The target is the L-proline carrier protein from Streptomycetaceae.

Target sequence: MTESTRTEGYEEIIAELTGFLEQRYLPEGESGLQPSSPLLEWGILTSLSTTELISFILERYRVSIPPEKIVGANFKNLDGITRLVVSLRDESADGM

Starting nanobody, numbered sequentially along the chain: DVQLVESGGGLVQAGGSLRLSCAASGFTFSGLFDHWGRQAPGKGREWVSDIWYEMGETYYASSVKGRFTISRDNAKNTLYLQMNNLKPEDTALYYCVKVVQTRSGVTNVWGQGTQVTVSS

Structure prediction before any mutation:
Amino acid sequence: MTESTRTEGYEEIIAELTGFLEQRYLPEGESGLQPSSPLLEWGILTSLSTTELISFILERYRVSIPPEKIVGANFKNLDGITRLVVSLRDESADGM
Amino acid sequence: DVQLVESGGGLVQAGGSLRLSCAASGFTFSGLFDHWGRQAPGKGREWVSDIWYEMGETYYASSVKGRFTISRDNAKNTLYLQMNNLKPEDTALYYCVKVVQTRSGVTNVWGQGTQVTVSS
Repeated sequence: MTESTRTEGYEEIIAELTGFLEQRYLPEGESGLQPSSPLLEWGILTSLSTTELISFILERYRVSIPPEKIVGANFKNLDGITRLVVSLRDESADGM
Repeated sequence: DVQLVESGGGLVQAGGSLRLSCAASGFTFSGLFDHWGRQAPGKGREWVSDIWYEMGETYYASSVKGRFTISRDNAKNTLYLQMNNLKPEDTALYYCVKVVQTRSGVTNVWGQGTQVTVSS
């Protein structure tokens, strides 16, 4: 289990998703989104930006997020989004 | 092919209430989530509220939380925004957006907007 399992994905994915959101939806030059930053409450993730984020995740990681997983509990912050992506990739990697 | 038409705007005194409606028509009725946005004179567009399809979760901008309520009637294919305790700062063109699944992916359909003017 430990030997065949890499500590892959989370740190690299959250860094890329953080950059994606900062570059597209924060004012120019602003940064500092944290894993726990409340994206929905701050209006960084809206219907429009969530659509773009879902498309980016599909293109970048080949992860298709099922509609039943497109819920606020999974999309409230970067930590939640990253864990969802890692989980969906792990299911694919294990012989799906 | 989806068309959105907002209604319910108007002139109201501060402290008053309005209920906005956004009626959707067309042969595509599936959506992922819907939202209300607004644009005040001379300013950029501001997100106001979302309602998400699967769990009906609702989210609000901090400036309207506790005063505005988003809801949806799927049978009538209509989105609502109940606005209470209105302030002059709420003056804006209010528009709805429906996020829909299409053949080429996920896309947005925009309404034309309905004007809300709050006088002091």

All structures and binding effects here are computed predictions, not experimental measurements.

We begin with His35Tyr, in the nanobody's CDR1. The starting sequence, our parent, cannot be placed reliably on the target, so we cannot say what its histidine touches. Predicted binding is reduced. The variant with the larger phenol ring has no reliable placement either, and we keep the parent.

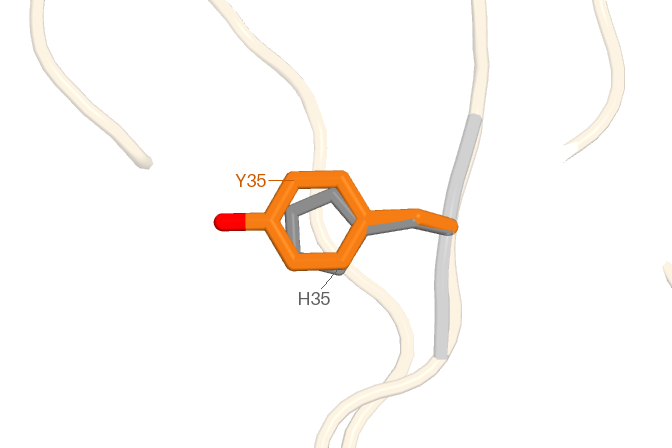
His35Tyr is shown with the parent laid onto the new pose, the old side chain gray and the new orange; target residues, blue in close-ups, are too distant to appear here. In every panel, a dashed line is a polar contact in that particular model; the text goes by what most predictions agree on, which may be fewer bonds.

His35Leu+Trp52Met replaces two rings, in CDR1 and CDR2, with flexible hydrophobic side chains. Neither ring has known partners in this parent. Again, predicted binding is reduced. The complex remains uncertain, so we cannot tell which substitution is responsible.

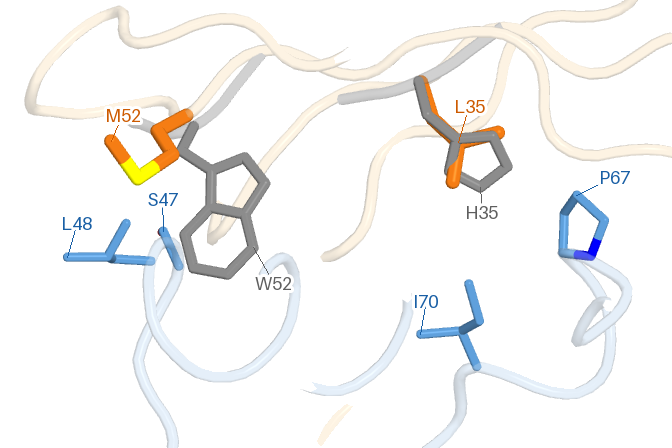
His35Leu+Trp52Met appears with target Ser47, Leu48, Pro67 and Ile70, the parent overlaid on the new pose.

Within CDR2, Trp52Thr+Met55Val trades two large residues, their contacts undefined, for short, branched ones. The result is reduced predicted binding, with no dependable pose. Lost hydrophobic surface is a possible reason, though only an inference from the chemistry.

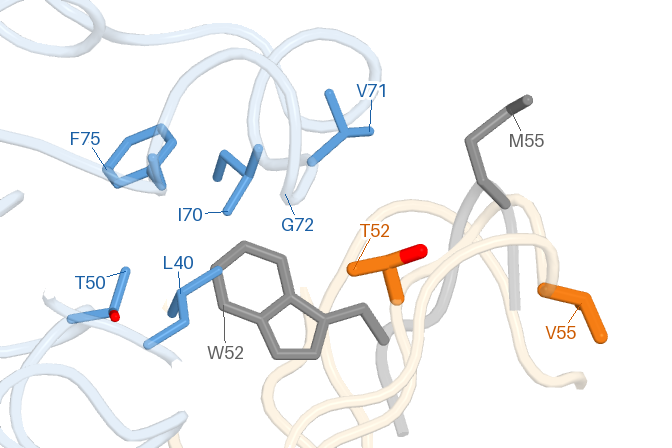
Trp52Thr+Met55Val is shown with target Leu40, Thr50, Ile70, Val71 and Phe75.

Glu54Leu+Glu57Ile makes the same loop greasier, removing two negative charges whose surroundings we cannot yet see. Predicted binding is reduced, and the docking stays ambiguous. Simply making CDR2 more hydrophobic does not appear to be enough.

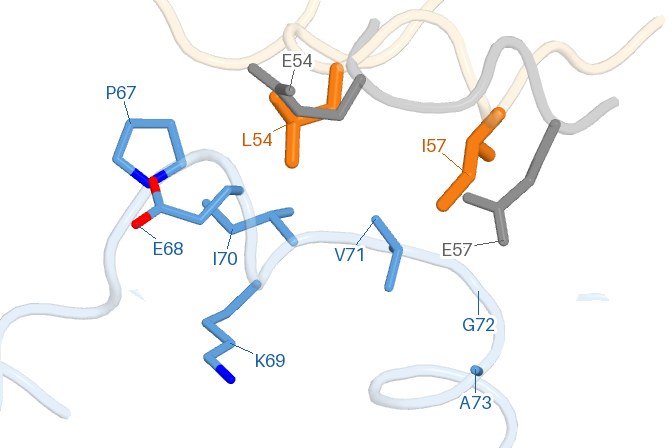
Glu54Leu+Glu57Ile is drawn with the target stretch from Pro67 to Ala73.

Now take Phe33Thr+Asn108Trp, which removes an aromatic ring from CDR1 and adds one to CDR3. We have no contacts for either original residue. This pair reduces predicted binding, and without a trustworthy structure the cause remains open.

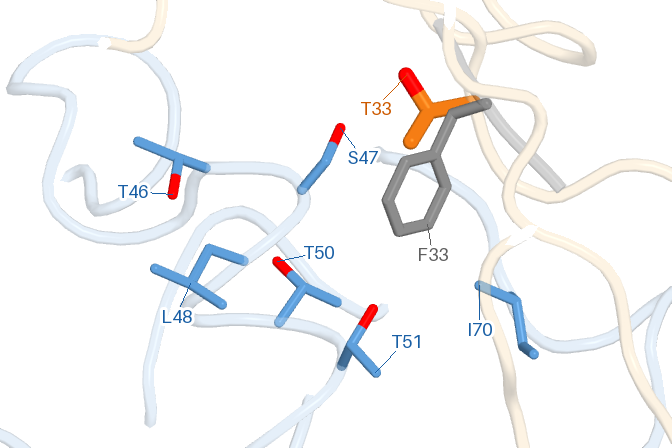
Phe33Thr is shown with target Thr46, Ser47, Leu48, Thr50, Thr51 and Ile70.

Phe33Gly+Asp50Ser, made on the same unplaced parent, strips away the side chain at 33 and turns a CDR2 carboxylate into a hydroxyl. Predicted binding comes out reduced. No clear pose emerges; lost bulk, lost charge or a floppier loop could each contribute.

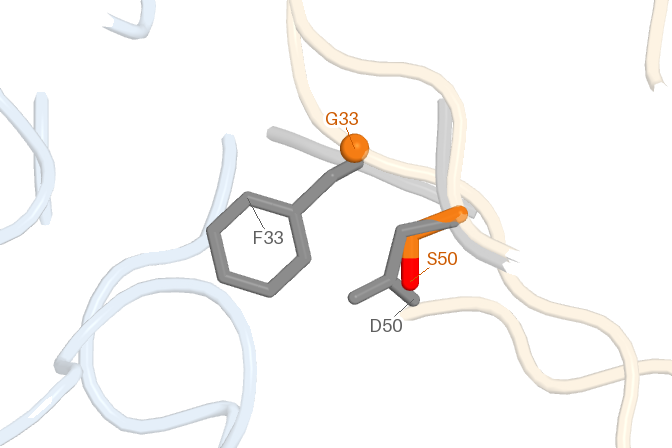
Phe33Gly+Asp50Ser is shown with the parent overlaid on the new pose and no target residue near enough to draw.

Glu57Leu changes just one CDR2 glutamate, whose partners are unresolved. It leaves predicted binding reduced and the placement uncertain. Together with the earlier isoleucine design, this suggests that position 57 may prefer a polar side chain.

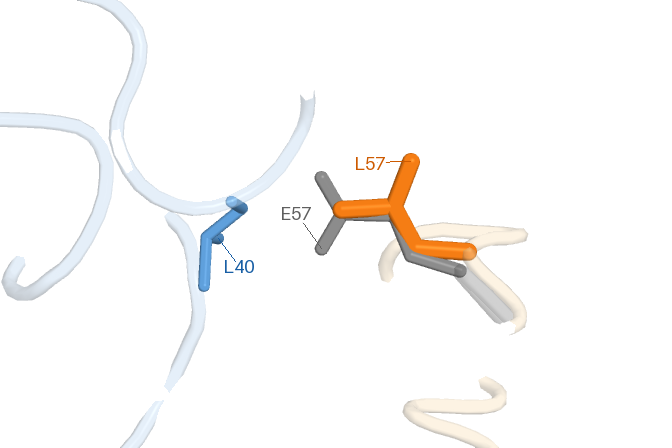
Glu57Leu appears with target Leu40, the parent superimposed on the new pose.

Glu54His+Val99Asn puts an imidazole in CDR2 and a polar amide in CDR3, again where the old contacts are unknown. We get reduced predicted binding. The modelled complex is too uncertain to explain why.

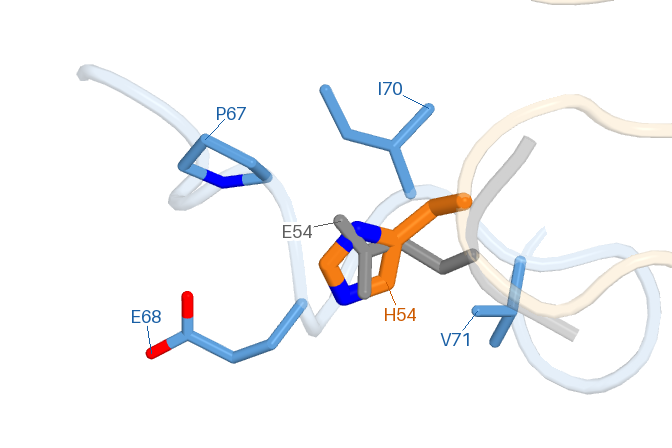
Glu54His is shown with target Pro67, Glu68, Ile70 and Val71.

Asp50Leu+Glu57Leu exchanges two CDR2 acids, neither with assignable contacts, for leucines. Predicted binding is reduced, and the nanobody still finds no settled position. Since Glu57Leu is unfavorable alone, we learn little about position 50.

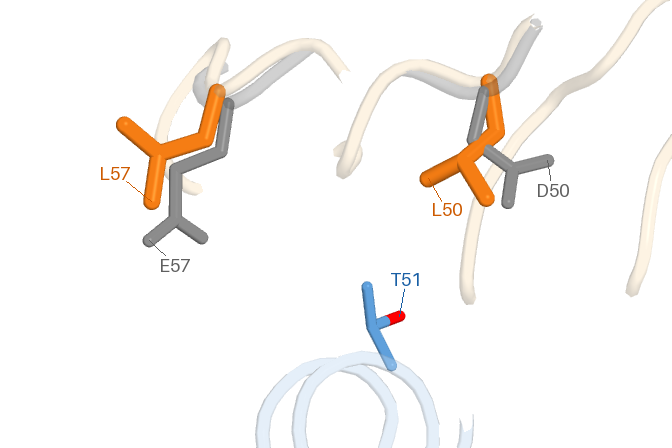
Asp50Leu+Glu57Leu appears with target Thr51, the parent laid onto the new pose.

Trp52Phe+Asn108Glu shrinks a CDR2 aromatic and adds a negative charge to CDR3, with the original partners still undefined. Here predicted binding is reduced, and the pose is unreliable. All three replacements of Trp52 fare worse, hinting that its large ring matters, but each comes with a second substitution.

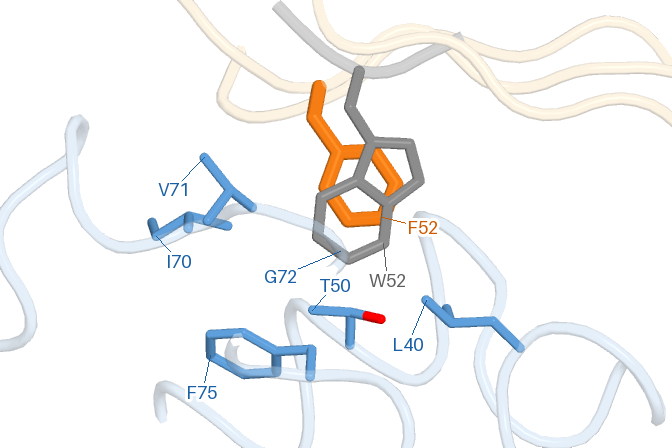
Trp52Phe is drawn with target Leu40, Thr50, Ile70, Val71 and Phe75.

Asn108Gln keeps the CDR3 amide, whose contacts are unknown, and lengthens its side chain by one methylene. Predicted binding is improved, and this design becomes the parent. We now have a credible pose, in which Gln108 just grazes target Leu48 and Thr51. The extra reach may help, but such light contact hardly explains why the whole complex settles.

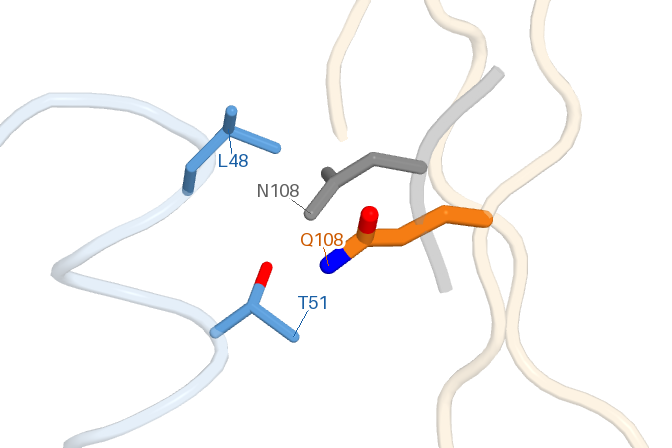
Asn108Gln is shown with target Leu48 and Thr51.

On that parent comes His35Tyr+Glu54Ala. The nanobody's His35 hydrogen-bonds to target Ser47 and rests against target Leu48, while its Glu54 lies against target Glu68 and Val71. The pair improves predicted binding, and both substitutions are carried forward.

Tyr35 only brushes target Ser47 and Leu48, Ala54 keeps the contact with target Glu68, and the nanobody's Val99 now meets target Thr51. A plausible reason is that alanine relieves repulsion between two glutamates. Still, nothing isolates it: the earlier leucine and histidine also remove that charge, in paired designs that fare worse, so small size or context may matter too.

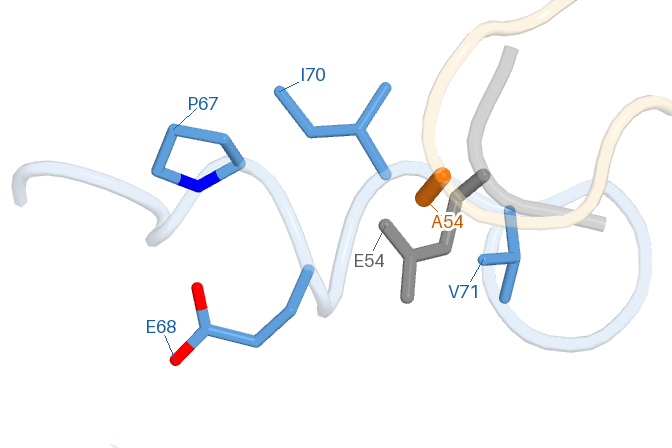
Glu54Ala is shown with target Pro67, Glu68, Ile70 and Val71.

Leu32Ala+Tyr59Phe shortens a CDR1 leucine that nestles against target Pro67 and Ile70, and takes the hydroxyl off a CDR2 tyrosine that leans on target Leu40. Predicted binding is greatly reduced, so the parent stays. The nanobody can no longer be placed with confidence. Losing the leucine's hydrophobic contact seems the likelier cause, although the hydroxyl may also count.

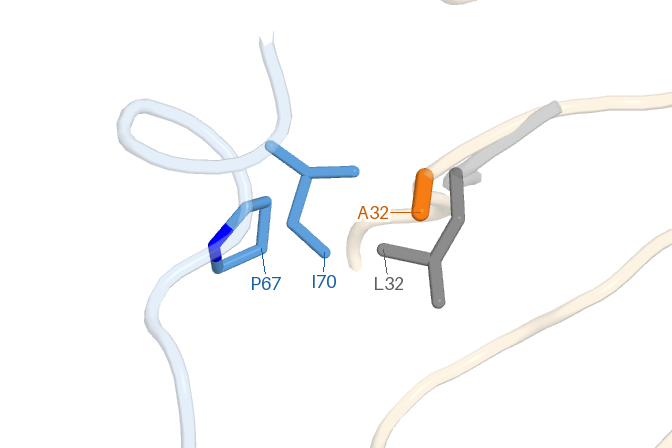
Leu32Ala is drawn with target Pro67 and Ile70.

Consider Asp50Gln+Ala54Lys. In the parent, Asp50 sits against target Ser47 and hydrogen-bonds to both its backbone and its side chain, while Ala54 touches target Glu68. This design sharply reduces predicted binding and is set aside. Its pose is unreliable. The longer, neutral glutamine probably cannot reproduce the aspartate's hydrogen bonds, and lysine may be too bulky; any attraction to target Glu68 fails to rescue the pair.

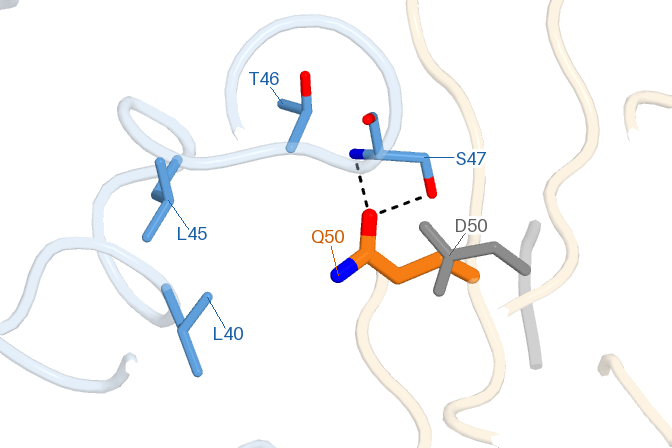
Asp50Gln is shown with target Leu40, Leu45, Thr46 and Ser47.

Ser30Ile+Tyr35His changes two CDR1 residues that make only glancing contact, Ser30 with target Pro67 and Tyr35 with target Ser47 and Leu48. Predicted binding is improved, giving us a new parent.

Ile30 now presses against the proline ring, a natural partner for a nonpolar side chain. The restored His35 regains its hydrogen bond to target Ser47 and its contact with target Leu48, while the nanobody's framework Trp47 loses a hydrogen bond to that serine. Both substitutions may contribute, and a preference for histidine fits the result of His35Tyr alone.

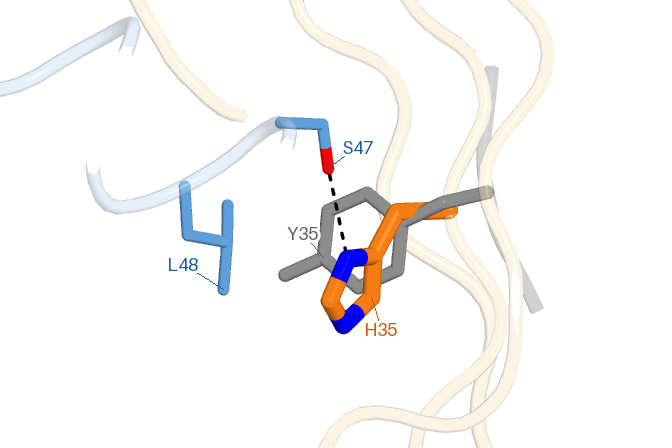
Tyr35His is shown with target Ser47 and Leu48.

Tyr59Arg+Val106Ile replaces the CDR2 tyrosine lying on target Leu40 and a CDR3 valine that scarcely reaches target Thr51 and Ile54. We see improved predicted binding, and keep both substitutions.

Ile106 now fits against target Ile54, and the nanobody's Phe33 gains contact with target Thr51. Arg59 only skims target Leu40 and Gly72. The isoleucine's extra carbon plausibly closes a hydrophobic gap, but we cannot separate its effect from the arginine's.

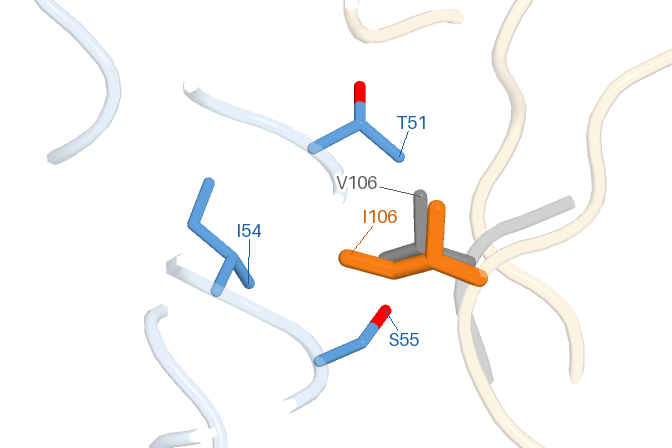
Val106Ile is drawn with target Thr51, Ile54 and Ser55.

This design is the best of the series, with a confidently modelled interface and greatly improved predicted binding over the start. It carries Ser30Ile+Glu54Ala+Tyr59Arg+Val106Ile+Asn108Gln.

Final sequence: DVQLVESGGGLVQAGGSLRLSCAASGFTFIGLFDHWGRQAPGKGREWVSDIWYAMGETRYASSVKGRFTISRDNAKNTLYLQMNNLKPEDTALYYCVKVVQTRSGITQVWGQGTQVTVSS

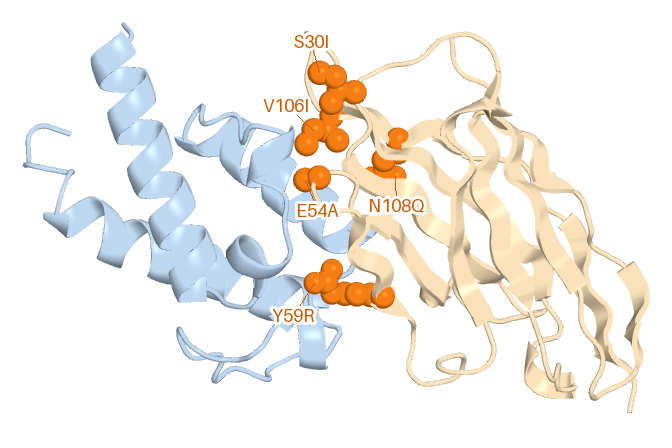
The whole final complex shows the target in pale blue and the nanobody in pale orange, with side chains that differ from the start as orange spheres.

So what does this target want from a binder? The predictions favor a polar anchor surrounded by hydrophobic packing. The anchor is target Ser47, which hydrogen-bonds with the nanobody's Asp50 and His35, so a short carboxylate and an imidazole suit those positions. Beside them, the nanobody's framework Trp47 and Trp110 cover target Thr46 and Leu48, respectively.

The broadest packing comes from two nanobody aromatics: Phe33 lies across target Ser47, Thr50, Thr51 and Ile70, and Trp52 across target Leu40, Thr50, Ile70, Val71 and Phe75. Around them, the models favor nonpolar side chains long enough to reach: Ile30 and Leu32 at target Pro67, Met55 at target Val71, Val99 at target Thr51, and Ile106 at target Ile54.

Elsewhere on the nanobody, they favor a small neutral residue at 54, facing target Glu68, a glutamate at 57 that hydrogen-bonds to the backbone of target Gly72, and glutamine at 108. They argue against shrinking the nanobody's Leu32, Phe33 or Trp52, replacing its Asp50 or His35, or making position 57 hydrophobic. Most of these preferences rest on paired substitutions, so the share owed to each residue remains an inference.